The binder covers an exposed strand edge and the helices on either side of it in the target, a GGDEF domain-containing protein from Holdemanella. All structures and changes in binding described here come from computation, not measurement.

Target sequence: MTGISNRRSREKMIERVLNNKVSGMMCLVDCDKFKSINDTYGYMAVDEVIVAIAHTLQKSCRDKDVAMRLGGDEFALFIPGVTERKCANAFFKRLFENLKQIQIESIKDHPIIMSLGLAFMMEKKN

Starting design, a 68-residue minibinder: MRFPSRSFELLVERAIERGLLPYAEHWKIAVYPDGSIRVIDLRAYEGDDEFYEEYKEYSDEELEEFLE

Predicted structure:
Amino acid sequence: MTGISNRRSREKMIERVLNNKVSGMMCLVDCDKFKSINDTYGYMAVDEVIVAIAHTLQKSCRDKDVAMRLGGDEFALFIPGVTERKCANAFFKRLFENLKQIQIESIKDHPIIMSLGLAFMMEKKN
Amino acid sequence: MRFPSRSFELLVERAIERGLLPYAEHWKIAVYPDGSIRVIDLRAYEGDDEFYEEYKEYSDEELEEFLE
């Protein structure tokens, strides 16, 4: 049951966010194509990509924002107060500017591909 | 709607159970070695992921518009 402790940690984080009843944007980031990078460039290149993504996500967060690594190639962000995409523009502008600056010499011919799930959450009014 | 991961599917399900009103989007972002970025906004597709092969390249101006 190799994924259960990681799954339980993700579930606890999700529950903590939901239980705090704080409106905002939850972003789950999953890095694609790591097998391809590992097969082509080796495991050290995969580590470099993970570190670069983690640094980039943290750099894009402000003081109230939360960024964490859930395990492997998966990350979570919570951006309080951002309940619709238009309100997310400052965060994503920072994220894209920081992503453009990633340079990893060992994978010079392979793109870094991420899947993002965005959930904009707001308490239901009574 | 297809979710990008099991963790994201769980988040949406639990938010609905708690009476939150989630609005969800699914993106793919490709960062190329030359520094260019391509973004696909998948919320407009309701079929299998393998059938949306289009990438939308954004200039800096278009990125600003996309984020507005």

The binder's first strand pairs, backbone to backbone, with target residues I112 to F120. Its first helix lies against target I14 and L18, while its second strand and second helix gather around target F96. Each trial edits the reference, the best design so far, which is initially the starting design.

Trial 1 makes Y23->K, and predicted affinity for the target falls relative to the reference. Binder Y23 rests against target F120 and shares a backbone hydrogen bond with it. Lysine could keep that bond, but it puts a positive charge where a ring lay. The variant has no reliable modelled pose, so the cause is uncertain.

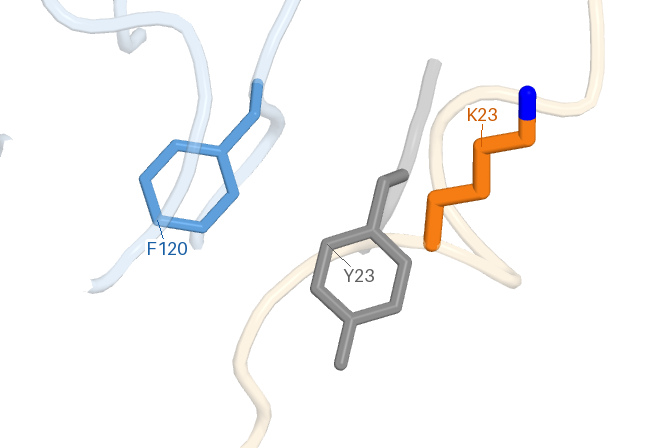
Y23->K is shown near target F120, with the variant laid onto the reference pose, the old side chain gray, the new one orange and the target blue. Dashes in these pictures mark polar contacts in a single prediction; the discussion ignores those that don't recur across predictions.

Trial 2 combines L21->F, I29->M and V39->L, and this mutant should bind less avidly than the reference. Binder L21 originally meets target K124, while binder I29 and V39 both touch target F96. Isoleucine and valine are beta-branched and suit strands, so replacing them may disturb the sheet, but the new contacts cannot be placed with confidence.

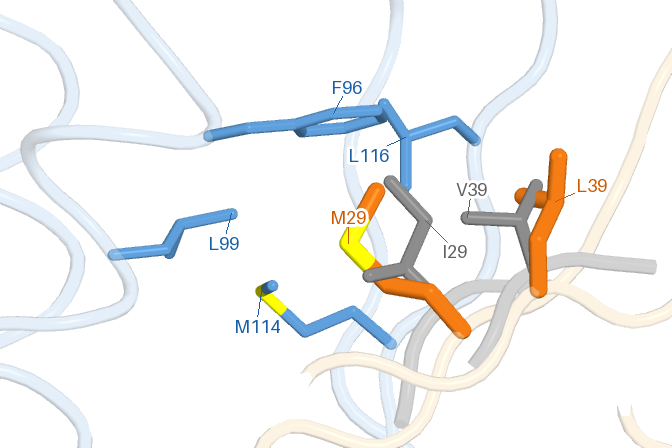
I29->M and V39->L appear with target F96, L99, M114 and L116.

Trial 3 pairs F8->H with R43->E. All told, the variant is predicted to bind more weakly. Binder F8 covers target L28, G117 and L118, whereas binder R43 has no lasting contact. A polar histidine on that nonpolar patch is the likelier culprit, though the edits are not separated and no dependable pose emerges.

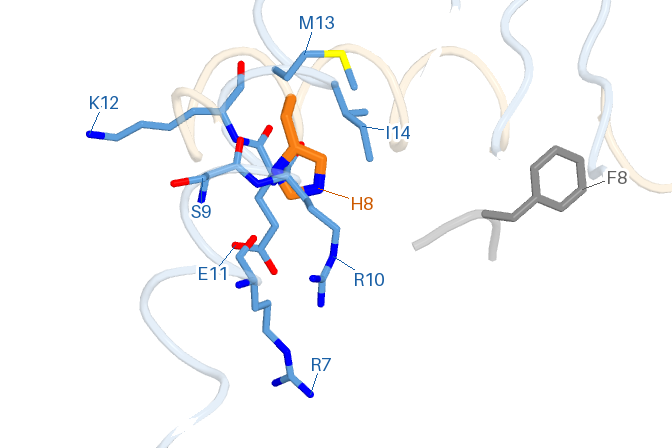
F8->H, laid onto the reference pose, appears with target residues R7 to I14.

Trial 4 brings L21->A, E25->K, I29->F and D60->N, which together seem, in the prediction, highly unfavorable to binding. In the reference, binder E25 and D60 form salt bridges with target R85 and K100, respectively. The edits reverse one charge, erase the other and resize two hydrophobic side chains. With the pose unresolved, any of these could contribute.

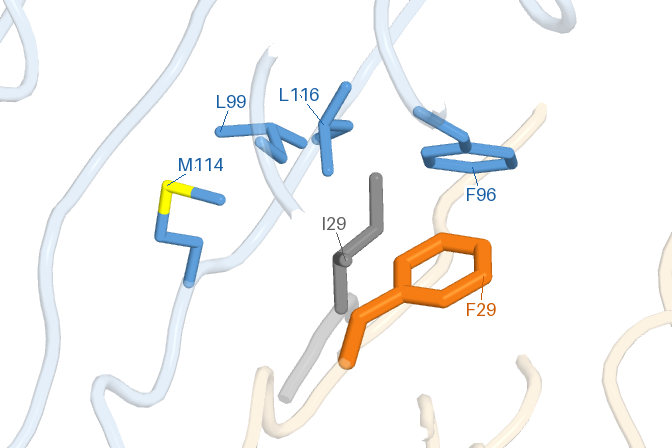
I29->F is shown among target F96, L99, M114 and L116.

Trial 5 makes G19->Y and W27->N, and we'd expect binding to be far weaker than the reference's. Binder G19 only grazes target K124, but binder W27 lies among target R85, F92, L116 and L118. A small, polar asparagine probably fills that space poorly, although there is no trustworthy pose to confirm it. The starting design remains the reference.

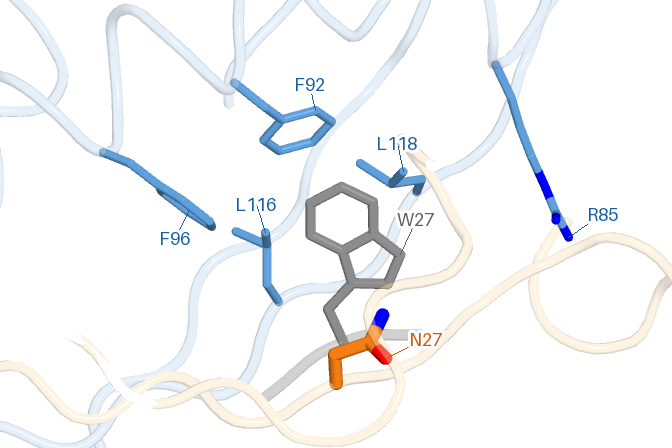
W27->N appears with target R85, F92, F96, L116 and L118.

Trial 6 makes A30->W, and predicted affinity stays level. Binder A30 skims target I112 and I113, while tryptophan lies against target P111 and I113. Nearby, binder K28 gains contact with target I113 but loses its hydrogen bond to target S115. The added surface brings no evident net benefit, and the edit is not kept.

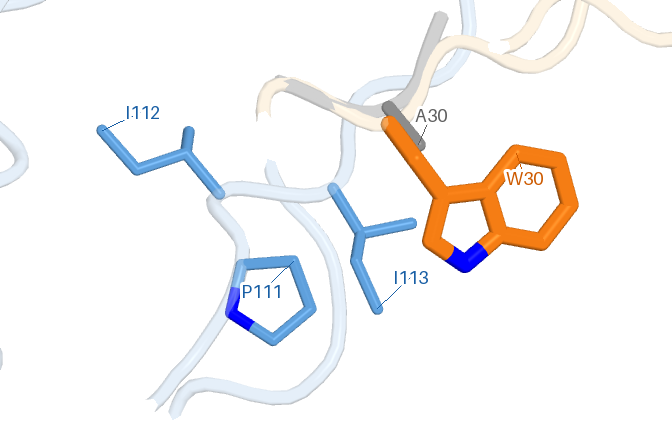
A30->W is shown beside target P111, I112 and I113.

Trial 7 pairs A30->S with E68->Q, and the mutant should bind more avidly than the reference. Serine touches the target as lightly as alanine does, and binder residue 68 merely shifts a faint contact from target K86 to N89. These contacts do not explain the gain, though elsewhere binder F66 reaches target F96 and binder L67 adds a backbone hydrogen bond to target R85. Both edits are carried forward.

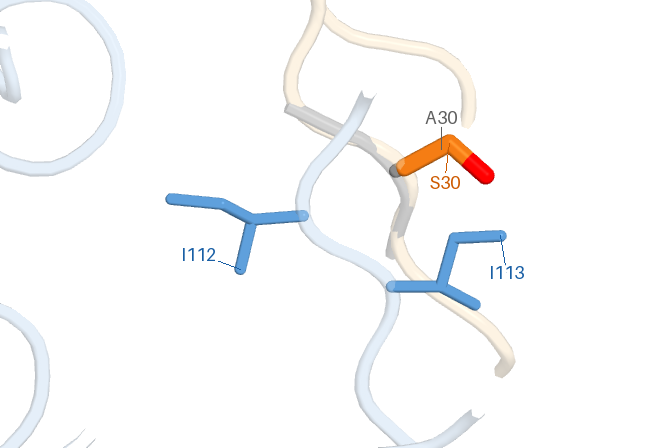
A30->S is shown beside target I112 and I113.

Trial 8 combines F8->L, W27->M and Q68->E. All told, the variant is predicted to bind more weakly. Binder L8 leaves the patch around target L28 for target M68, and binder M27 keeps target F92 and L116 but gives up R85, F96 and L118. The binder's last residue remains peripheral. Its first helix also loses polar links to target E15 and E74, suggesting that it sits less well.

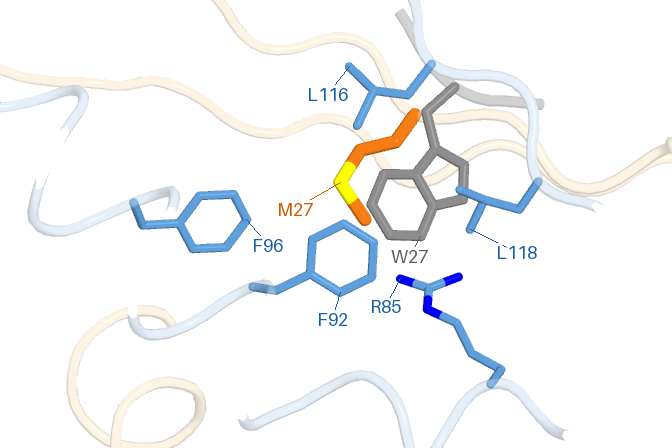
W27->M appears with target R85, F92, F96, L116 and L118.

Trial 9 places F8->Y, A15->G, F66->L and L67->V in the reference, and the set seems unfavorable to modelled binding. Binder Y8 retains only target L28 from the old patch, and binder G15 loses alanine's contact with target M121. Binder L66 no longer reaches target F96, although V67 does. Every variant edited at binder position 8 has fared worse, which hints at a preference for phenylalanine without isolating it.

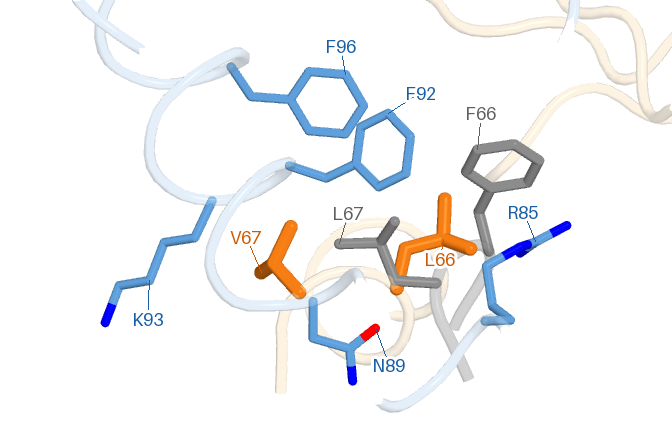
L67->V and F66->L appear with target R85, N89, F92, K93 and F96, the old binder laid onto the new pose.

Trial 10 makes L21->N, P22->V, Y23->E and W27->L, and we'd expect binding to be stronger than the reference's. Binder N21 adds a backbone hydrogen bond with target M122, binder V22 meets target A119, and binder E23 keeps the backbone bond to target F120. Removing proline, a poor strand former, plausibly lets the pairing extend. Binder L27 still touches target R85, F92 and L118, and binder D41 gains a salt bridge to target R85. In this setting, neither position 23 nor 27 needs a ring. All four edits are kept.

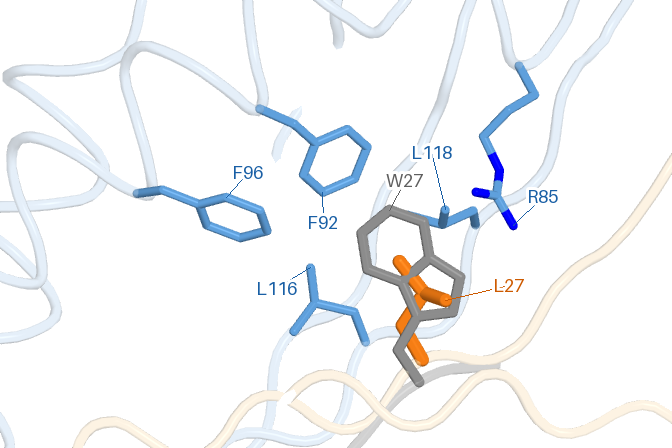
W27->L appears with target R85, F92, F96, L116 and L118.

Trial 11 makes L20->F, and predicted affinity rises. Binder L20 contacts target K21, M121 and E123; phenylalanine keeps these and adds target L18, V22 and M122. Binder G19 also gains a backbone hydrogen bond with target K124. The broad ring appears to fill the space between the target's helix and strand, securing the end of the pairing. This lone edit earns the credit and joins the reference.

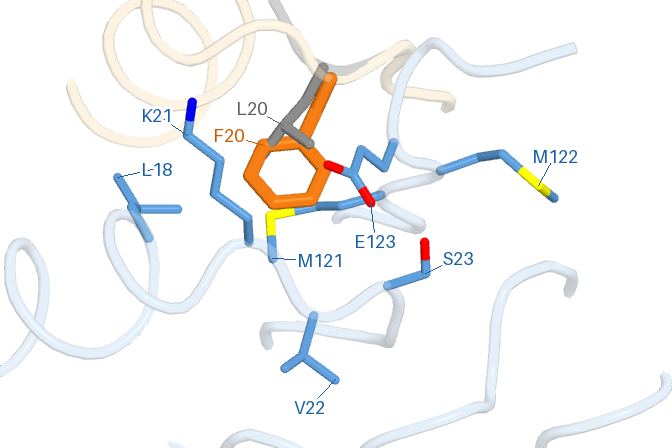
L20->F is shown among target L18, K21, V22, M121, M122 and E123.

Trial 12 combines R18->K, P33->A and E65->Q, and the mutant should bind much as the reference does. Lysine preserves arginine's positive charge and its contacts with target E15, L18 and N19. Binder residue 33 trades target D109 and H110 for K108, and binder residue 65 has no steady contact in either form. The reference is unchanged.

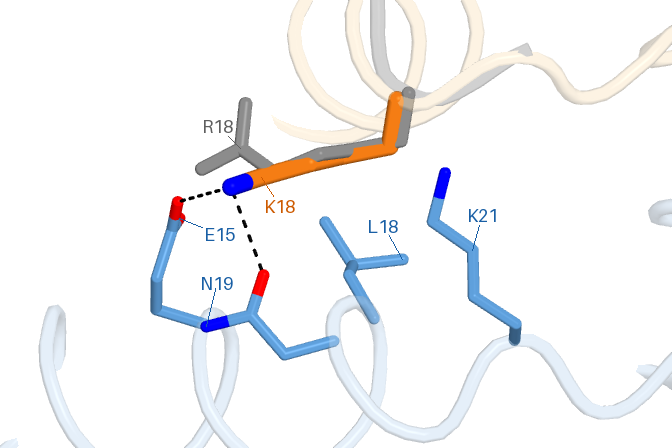
R18->K appears with target E15, L18, N19 and K21.

Trial 13 pairs F20->W with N21->Y. All told, the variant is predicted to bind about as well as the reference. Binder W20 covers much the same site as phenylalanine and hydrogen-bonds to the backbone of target L18. Binder Y21 keeps the backbone pairing with target M122, but binder G19 loses its bond to target K124. Gains and losses may cancel, and neither edit is kept.

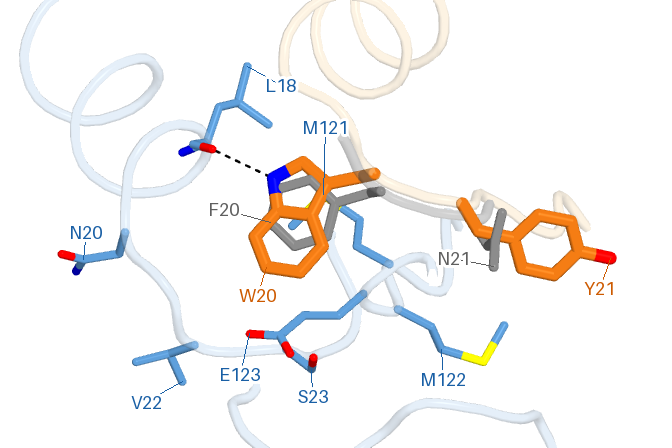
F20->W and N21->Y appear with target L18, V22, S23, M121, M122 and E123.

Trial 14 brings R18->E and L67->N, which together seem inconsequential for predicted binding. With its charge reversed, binder residue 18 swaps a salt bridge to target E15 for one to target K21, so either charge finds a partner. Binder N67 gives up leucine's close fit against target F92, K93 and F96, and the contacts do not explain why this is tolerated. The reference stands.

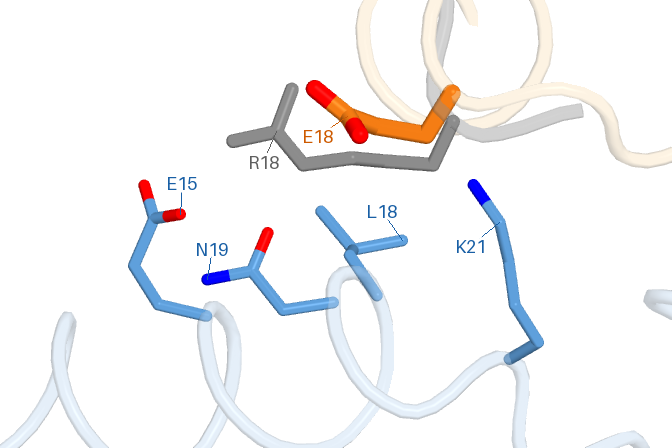
R18->E appears with target E15, L18, N19 and K21.

Trial 15 makes R14->E and F20->I, and we'd expect binding to be weaker than the reference's. Binder E14 loses arginine's salt bridge to target E15 and brings a like charge to that neighborhood. Binder I20 holds only target L18 and M121 from the ring's wider site. Either repulsion or reduced packing could account for the decline.

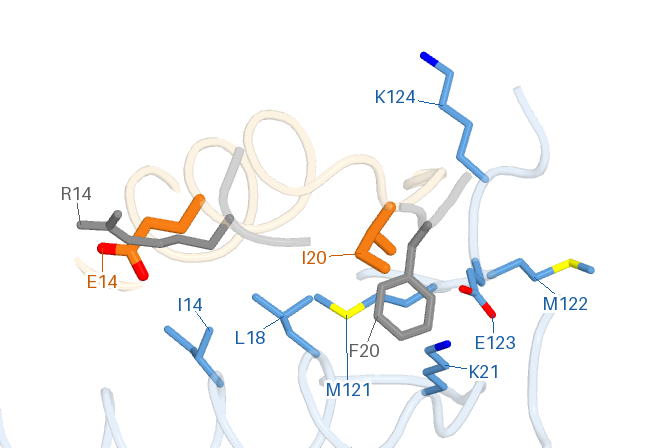
F20->I and R14->E appear with target I14, L18, K21 and M121 to K124.

Trial 16 combines V12->Q, A15->Y, N21->W and Y32->G, and predicted affinity falls sharply. Binder Q12 has no stable contact, Y15 reaches beyond target M121 to V17 and L18, and binder W21 keeps asparagine's contacts. Binder G32 largely loses target P111, and binder V22, K28 and P33 shed contacts too. A flexible glycine may loosen the strand, or the bulky Y15 may wedge the partners apart.

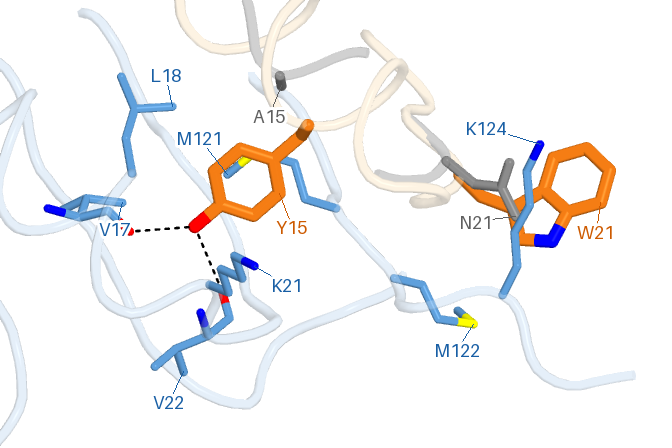
N21->W and A15->Y appear with target V17, L18, M121, M122 and K124.

Trial 17 makes I16->P, H26->Y and E62->N, and the mutant should bind more avidly than the reference. The edited residues offer little explanation: binder P16 just brushes target K124, binder Y26 skims target L116 and G117 as histidine does, and binder N62 has no lasting contact. The binder's first helix may settle differently, since its L10 and L11 gain contacts with target E11 and L18, and nearby binder S5 hydrogen-bonds to target E74. Other links are lost, including binder K28's salt bridge to target D32. All three edits are carried forward.

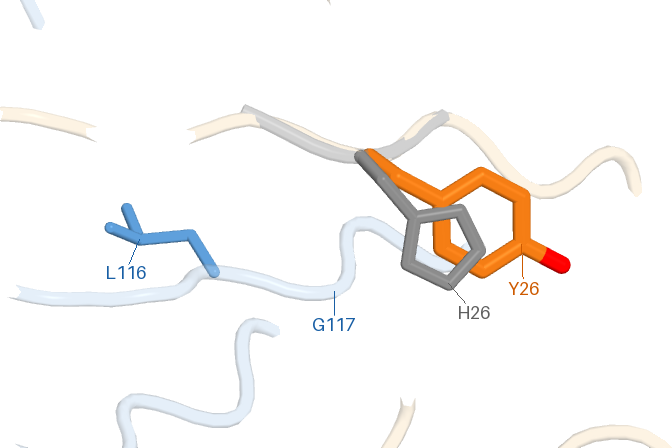
H26->Y is shown beside target L116 and G117.

Trial 18 pairs R14->L with E64->D. All told, the variant is predicted to bind much like the reference. Binder L14 gives up the salt bridge to target E15 and only grazes that helix, while binder residue 64 makes no steady contact either way. Binder K28 regains its bridge to target D32, which may compensate. Neither edit is kept.

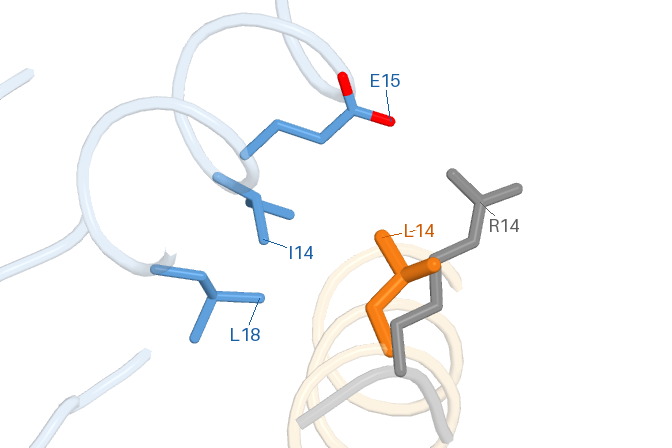
R14->L appears with target I14, E15 and L18.

Trial 19 places R14->L alone in the reference, where it seems inconsequential for predicted binding. Again the bridge to target E15 disappears and binder K28 pairs with target D32. Binder R14 thus appears dispensable, suggesting that the decline in trial 15 owes more to the added negative charge or to F20->I than to the lost bridge. The edit is not kept.

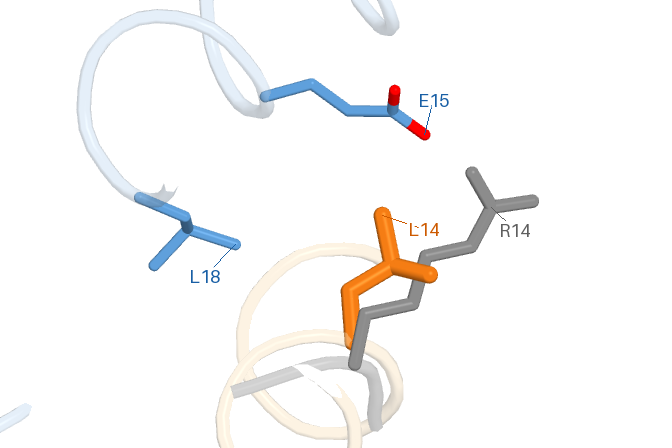
R14->L appears with target E15 and L18.

The best design overall comes from trial 17 and is predicted to bind far better than the start. It carries I16->P, L20->F, L21->N, P22->V, Y23->E, H26->Y, W27->L, A30->S, E62->N and E68->Q.

Final sequence: MRFPSRSFELLVERAPERGFNVEAEYLKISVYPDGSIRVIDLRAYEGDDEFYEEYKEYSDENLEEFLQ

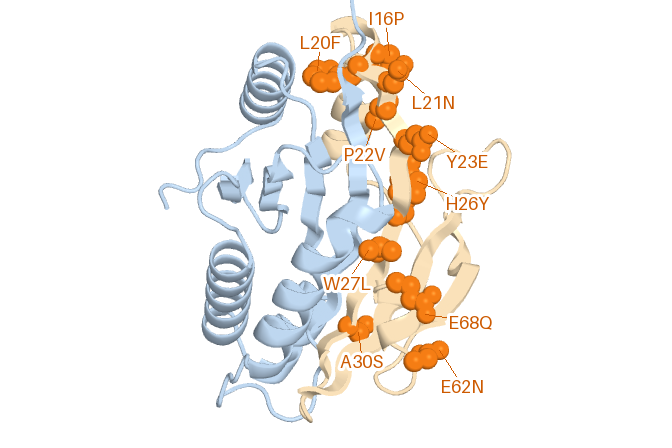
The whole final complex shows the target in pale blue and the binder in pale orange, with side chains that differ from the start as orange spheres.

Against this target, the predictions favor a long binder strand whose backbone, from position 19 to 31, pairs with the target edge from K124 back to I112. The clearest side-chain preference is an aromatic ring at binder position 20, between target L18 and M121, where phenylalanine improves on leucine and tryptophan appears acceptable. Grouped edits suggest keeping phenylalanine at binder position 8, alanine at 15, a strand former at 22, leucine or tryptophan at 27, and beta-branched hydrophobic residues at 29 and 39. In the model, binder I37, L63, F66 and L67 surround target F96, while the acidic binder residues E25 and D41 pair with target R85.

Binder positions 14, 18 and 30 are more forgiving. The predictions disfavor lysine at binder position 23 and, less certainly because the edits come in groups, polar residues at 8 or 27, a positive charge at 25, isoleucine at 20 and glycine at 15 or 32.